The target is a bacterial P-II family nitrogen regulator: MYYLIIQLYKENFIDDMLLALTTAGIENGTVVDGVNMDNYLNQRVPLFTGLIPNVGEDSEYCKIISSIIDSKKKAENFLKVLKEADIDFEKDNIGRIVLLPAEILADGME

The starting binder is a 114-residue nanobody: QVQLVESGGGLVQAGGSLRLSCAASGSSFSIKDMGWYRQAPGKQRELVAAITSNGRKFYADSVKGRFTLSRDNAKNTVYLQMNSLKPEDTAVYYCNVVLSPRYWGQGTQVTVSS

Here is the predicted structure of the unmutated complex.
């Protein structure tokens, strides 16, 4: 078992991510809303007090998507779907994808 | 509330083509991510293809290279062009808003004979 985590720095990719996950057969995940720490800590808040936070390529808000998957192959299929849809995390600075080994201790899903 | 009506299904021989249409009514069609699902008897409904509001497309492996999804926001319509049809493509096809599916319609039957 594996814990798949997507740190989505650019939250405007959320629909693309959910569609890619669904296409790869990963449907029982959780989405959490957040604020990117660099925007919070880099003193941009005093400079942009009262301004619209979505200026240019910078993003104030993020998403974290997490799901349990049963194989590394599912994670590889997800990466393949991203590539086929022309989604490149590194080129477009979208965020980070992490896969952790995991053991389920209690399962109330289904 | 978005109402969706599927059409364009029918009986076709293997190797043939069909074009499905999904006419939508309601507000905000142009910002919705739309998709086609199918369900064969005794099987779970599966996503076949999806198109985002900005035109990014996703296809199931089983249909890649054979099916083409498009949208016409002026007509509030999503199209699924199905080429090189196989008997395995036989199913009821449904359209819906992807990621937040609404009420399912009656669908449109596609039957591919050998």
């Amino acid at each position: 078992m594996y814990y798949l985590i997507i740190q989505l720095y650019k939250e405007n990719f959320i629909d693309d991510m959910l569609l890619a996950l669904t296409t790869a057969g990963i449907e029982n995940g959780t989405v959490v809303d957040g604020v990117n720490m660099d925007n919070y800590l880099n003193q941009r808040v005093p400079l942009f007090t009262g301004l619209i936070p979505n200026v240019g390529e910078d993003s104030e808000y993020c998403k974290i998507i997490s799901s349990i998957i049963d194989s590394k192959k599912k994670a590889e299929n997800f990466l393949k779907v991203l590539k086929e849809a022309d989604i490149d995390f590194e080129k477009d600075n979208i965020g980070r994808i992490v896969l952790l080994p995991a053991e389920i201790l209690a399962d109330g899903m289904e | 509330q978005v109402q969706l009506v599927e059409s364009g299904g029918g009986l076709v021989q293997a190797g043939g083509s069909l074009r499905l249409s999904c006419a939508a009514s309601g507000s905000s069609f142009s910002i919705k991510d739309m998709g086609w699902y199918r369900q064969a008897p005794g099987k779970q409904r599966e996503l076949v293809a999806a198109i985002t509001s900005n035109g990014r497309k996703f296809y199931a492996d089983s249909v890649k290279g054979r099916f083409t999804l498009s949208r016409d926001n002026a007509k509030n319509t999503v199209y699924l062009q199905m080429n090189s049809l196989k008997p395995e493509d036989t199913a009821v096809y449904y359209c819906n808003v992807v990621l937040s599916p609404r009420y399912w319609g009656q669908g449109t039957q596609v039957t591919v004979s050998s």

The site is mostly helical, with a hydrophobic patch (target L18, L19, A20, V81, A85 and I87) bordered by acidic residues (target D15, D16, E84 and D86). Numbering runs sequentially along each chain and follows no antibody scheme. Nothing here comes from an experiment: both the structures and the effects on binding are computed. Each candidate is a set of replacements, chosen by a script, made on the running best and compared with it.

What does R56A/F58I do to the starting design? In the binder's CDR2, R56 forms a salt bridge with target D16, lies against I87 and hydrogen-bonds to the backbone of A85 and D86. Binder F58 spreads across target D16, L19, A20, V81, A85 and I87.

Prediction: The pair strongly destabilizes the modelled complex and is dropped. The nanobody can no longer be placed reliably, plausibly because it gives up polar anchoring and a broad aromatic surface at once.

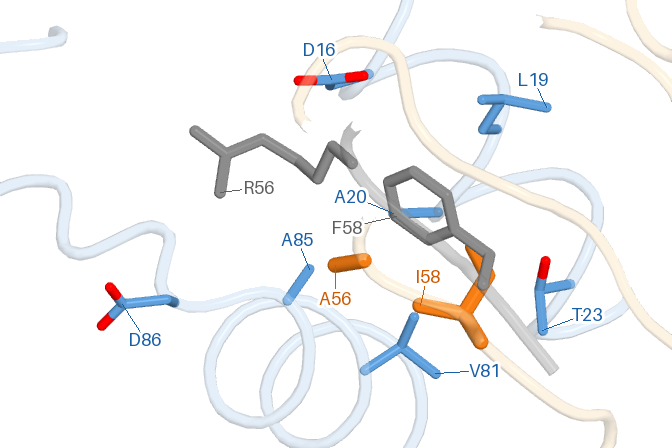
R56A/F58I is shown near target D16, L19, A20, V81, A85 and D86, with old side chains in gray, new ones in orange and target residues in blue. These views use one predicted model apiece and draw its polar contacts as dashes; the discussion ignores those that don't recur across predictions.

How about R56H/P101L? This time the salt-bridging arginine becomes histidine, while P101 in CDR3 has no lasting contact with the target.

Prediction: This candidate is predicted to stabilize the complex and becomes the running best. H56 loses the salt bridge but stays against target D16 and I87 and bonds to the backbone of A85; L101 finds no steady partner. Nearby, binder T52 gains a hydrogen bond to target D16, and binder N54 gains one to the backbone of N12. The shorter histidine may let CDR2 settle closer, though its effect cannot be separated from that of P101L.

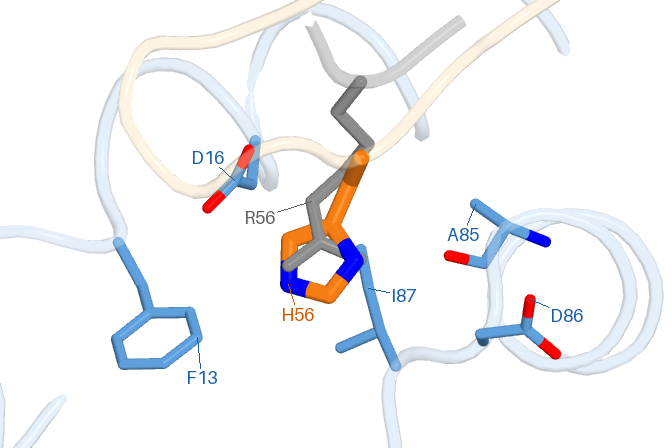
R56H is shown with target F13, D16, A85, D86 and I87.

What happens with N54Q/V98A? Binder N54 hydrogen-bonds to target D16 and the backbone of N12, and V98 in CDR3 rests on target L19.

Prediction: The complex is expected to become more stable, so both replacements carry forward. Q54 keeps those hydrogen bonds and also reaches target F13, while A98 still touches L19. Glutamine's extra methylene may add packing without sacrificing the amide, although the smaller residue at 98 could contribute too.

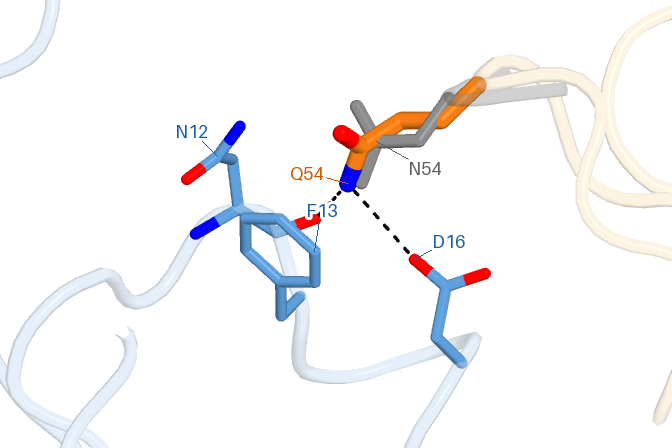
N54Q appears beside target N12, F13 and D16.

How does A50T/T52I fare? Both positions are in CDR2, where A50 sits against target L19 and T52 touches and hydrogen-bonds to target D16.

Prediction: A large destabilization is predicted, with no dependable binding geometry. Isoleucine lacks the hydroxyl that threonine offers the aspartate, and a branched residue at 50 may crowd L19. Either could be responsible.

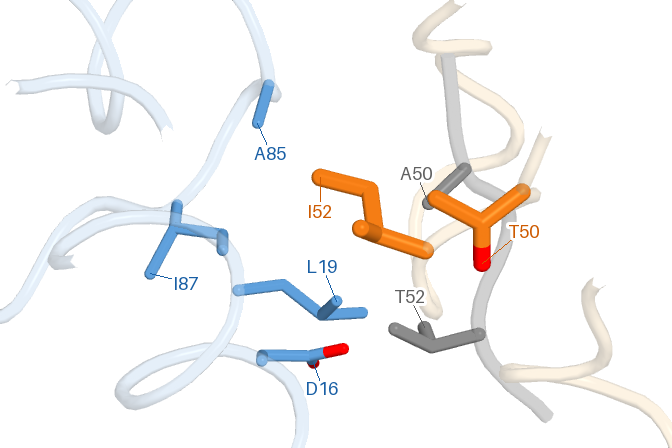
A50T/T52I is drawn with target D16, L19, A85 and I87.

What about D33E/A50I? D33 in CDR1 lies against target D15, bringing like charges together, and binder A50 meets target L19.

Prediction: These replacements are predicted to destabilize the complex severely, and no credible pose emerges. Glutamate keeps the negative charge on a longer arm, while isoleucine may be too bulky for the space beside L19.

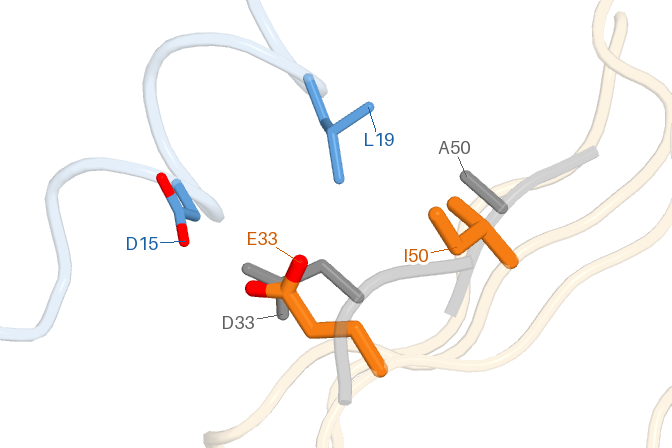
D33E/A50I is shown alongside target D15 and L19.

Does K57W/Y59L change anything? These CDR2 residues flank F58, with K57 only grazing target A85 and Y59 just brushing target T23.

Prediction: The modelled complex is greatly destabilized. The new side chains remain peripheral, but binder F58 loses target I87, and binder Q54 loses F13 and trades its hydrogen bond to D16 for simple contact. That suggests an indirect effect on how CDR2 sits.

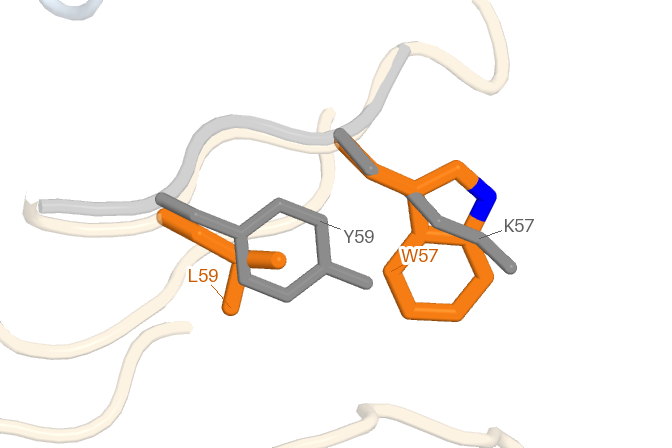
K57W/Y59L is shown with no target residue near enough to draw.

What comes of T52I/L99F? Binder T52 supplies a hydrogen bond to target D16, and L99 in CDR3 nestles against target L18 and L19.

Prediction: Computed stability falls sharply, and the nanobody has no well-defined position. T52I has now appeared in two heavily destabilized candidates, which casts suspicion on the missing hydroxyl, but a rigid ring at 99 might also fit poorly.

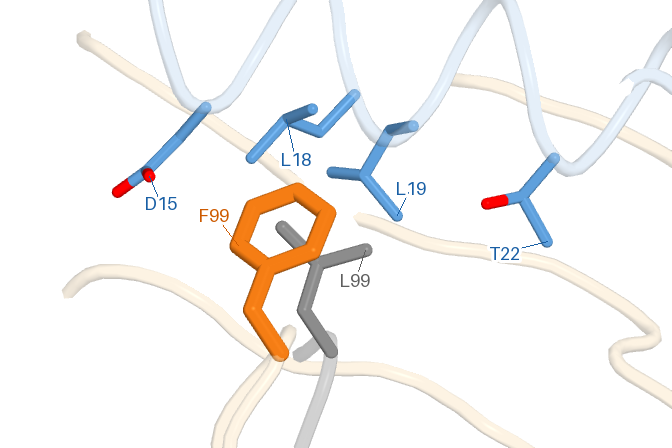
L99F is overlaid near target D15, L18, L19 and T22.

Where does D33V/K57R lead? It removes the binder's acid next to target D15 and keeps a positive charge at 57, where lysine skims target A85.

Prediction: This candidate is predicted to destabilize the complex, so the running best stands. V33 touches target D15 and L19, R57 stays marginal, and binder T52 picks up D15, but binder A98 loses L19. Any relief from charge repulsion seems to be outweighed, perhaps by the altered packing.

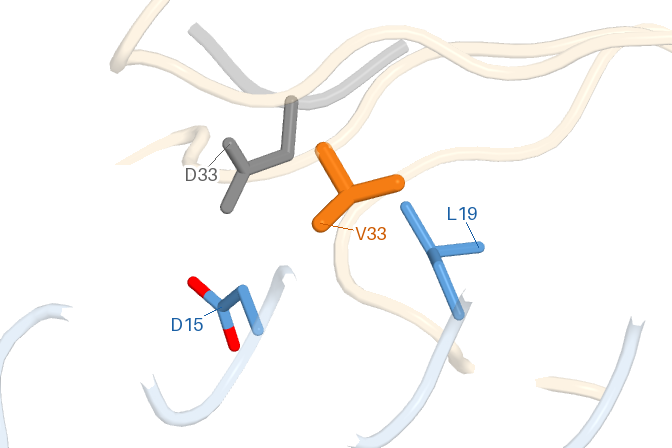
D33V is pictured with target D15 and L19.

How does the complex respond to T52N/L99I? Binder T52 bonds to target D16, and binder L99 covers target L18 and L19.

Prediction: It is strongly destabilized in the model, with no trustworthy pose to inspect. Asparagine is still polar and isoleucine still hydrophobic, so shape probably matters as much as chemical class at one or both positions.

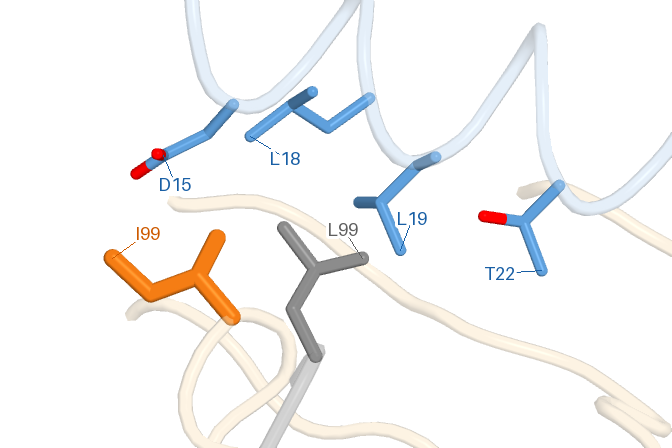
L99I is shown among target D15, L18, L19 and T22.

What is the effect of K32Y/M34I? Neither of these CDR1 residues is in steady contact with the target.

Prediction: Modelled stability is essentially unchanged, and the pair is not adopted. Y32 and I34 make no lasting contacts either, which fits the neutral result.

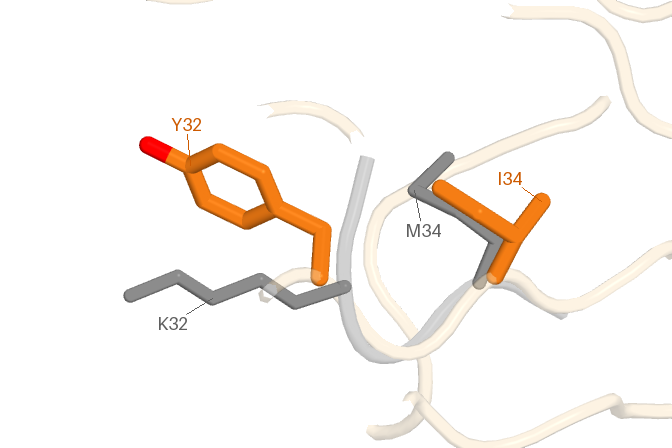
K32Y/M34I appears without any target residue in drawing range.

And K57W/A98V? Binder K57 makes only glancing contact with target A85, while A98, which rests on target L19, returns to its original valine.

Prediction: Together they are predicted to destabilize the complex by a wide margin. W57 stays at the edge and V98 still meets L19, but binder Q54 now touches target D16 without hydrogen-bonding to it. The same bond vanishes with K57W/Y59L, hinting that tryptophan disturbs CDR2, though it is never tested alone.

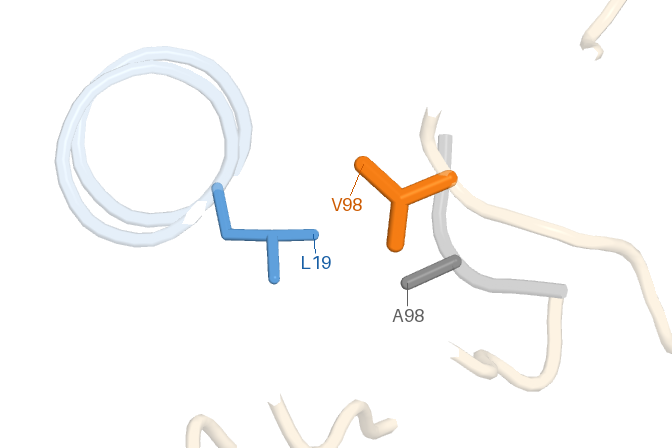
A98V is drawn next to target L19.

What follows from F58L/L99F? Binder F58 spans the patch from target L19 and A20 across to V81, A85 and I87, and binder L99 lies on target L18 and L19.

Prediction: The exchange is expected to be highly destabilizing, and it yields no reliable bound arrangement. The binder's overall composition is identical, so where the aromatic ring sits appears to matter more than total hydrophobicity.

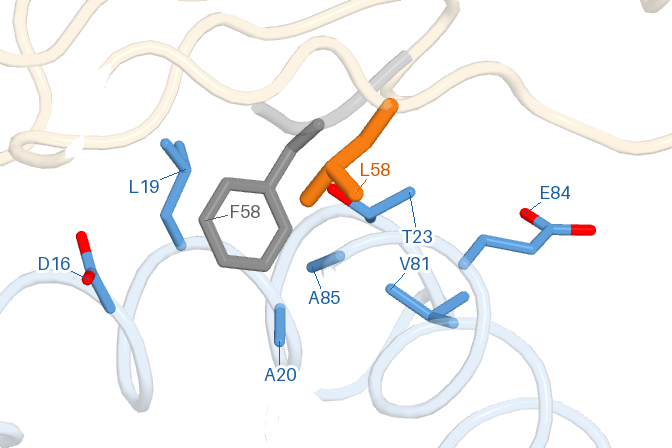
F58L is shown with target D16, L19, A20, T23, V81, E84 and A85.

How does F29I/K32Y/M34I/S53T compare? It combines the earlier CDR1 pair with replacements at F29 in CDR1 and S53 in CDR2. None of the old residues touches the target consistently.

Prediction: This set is predicted to stabilize the complex and takes over as the running best. The new residues make no steady target contacts, but binder L99 now also reaches target T22. Since K32Y/M34I is neutral alone, F29I or S53T probably matters, possibly in concert with that pair. A subtle loop shift is conceivable, but the contacts do not reveal the cause.

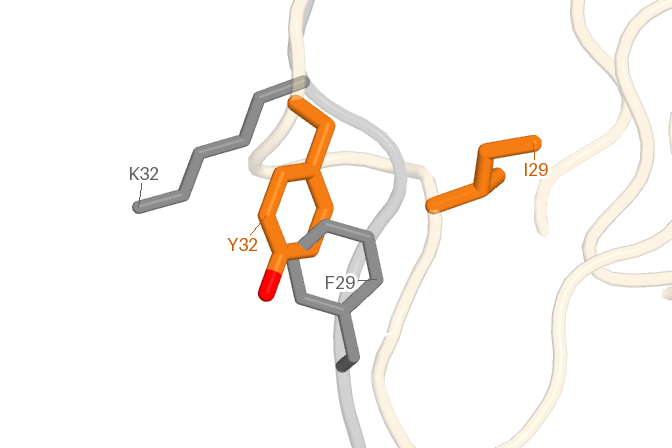
F29I and K32Y are overlaid, with no target residue close enough to include.

What does T52Y/Q54V/H56K/Y59Q bring to CDR2? In the running best, T52, Q54 and H56 all hydrogen-bond to target D16. Q54 also engages target N12 and F13, H56 leans on I87, and Y59 scarcely reaches T23.

Prediction: A steep loss of stability is computed, and the binding mode becomes uncertain. Dismantling the hydrogen bonds around D16 is a likely cause, and a lysine that could in principle pair with the acid does not rescue the candidate.

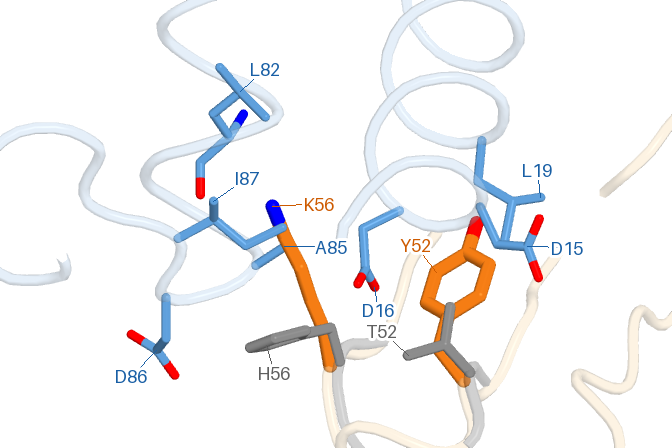
H56K and T52Y are overlaid near target D15, D16, L19, A85, D86 and I87.

What about D33Y/T52R? Binder D33 sits close to the like charge of target D15, and binder T52 is hydrogen-bonded to target D16.

Prediction: The pair is predicted to destabilize the complex heavily, leaving no convincing pose. Removing an acid and adding a base suits this acidic edge on paper, but both new side chains are much larger and may not fit.

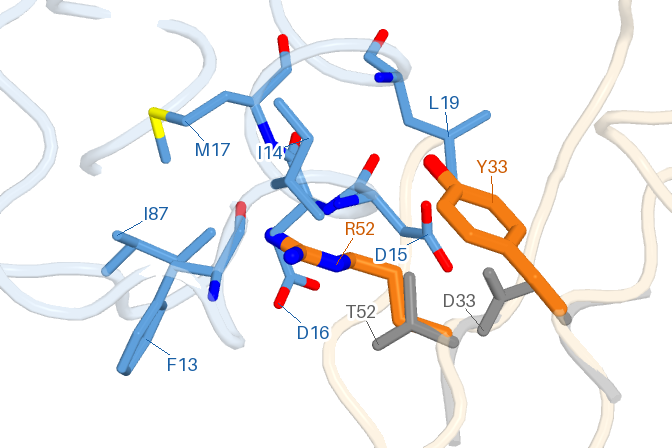
D33Y/T52R is overlaid beside target F13, D15, D16, L19 and I87.

How does D33E/Q54I/A98S/L99F turn out? Binder D33 contacts target D15, and Q54 engages target N12, F13 and D16. In CDR3, A98 touches target L19 and L99 lies across L18, L19 and T22.

Prediction: The modelled complex is far less stable, and the nanobody cannot be positioned with confidence. Isoleucine cannot make glutamine's side-chain hydrogen bonds, serine puts a polar group by a leucine, and the other replacements add size. Their individual shares are unknown.

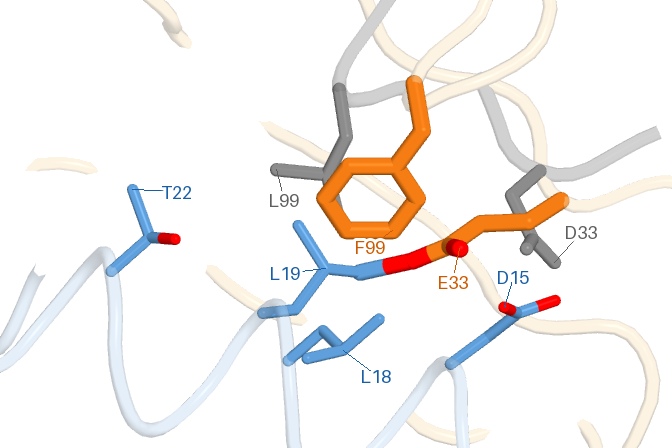
L99F and D33E are shown with target D15, L18, L19 and T22.

The best design overall carries F29I/K32Y/M34I/S53T/N54Q/R56H/V98A/P101L. It is predicted to form a much more stable complex than the starting nanobody, with moderate confidence in the modelled interface.

Its sequence is: QVQLVESGGGLVQAGGSLRLSCAASGSSISIYDIGWYRQAPGKQRELVAAITTQGHKFYADSVKGRFTLSRDNAKNTVYLQMNSLKPEDTAVYYCNVALSLRYWGQGTQVTVSS

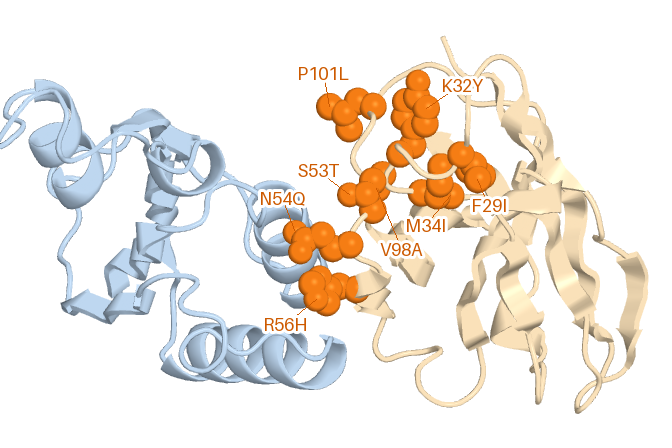
The whole final complex shows the target in pale blue and the binder in pale orange, with side chains that differ from the start as orange spheres.

For this target, the predictions favor a binder that surrounds target D16 with hydrogen-bonding side chains: threonine at 52, glutamine at 54 and histidine at 56. Over the hydrophobic patch centered on target L19, they favor a broad aromatic F58, leucine at 99 and small alanines at 50 and 98. Framework K64 adds a salt bridge to target E84, though it is never varied. Binder D33 remains despite facing target D15, since no candidate that replaces it improves predicted stability.

The predictions argue against replacing binder T52, F58 or L99, enlarging A50 or A98, and putting tryptophan at 57. Because the replacements come in groups, these cautions rest on recurring patterns and are not proven for any single position. Added bulk and complementary charge appear to count for less than a close fit, and residues outside the interface are worth exploring as long as the contacts with target D16 and L19 stay intact.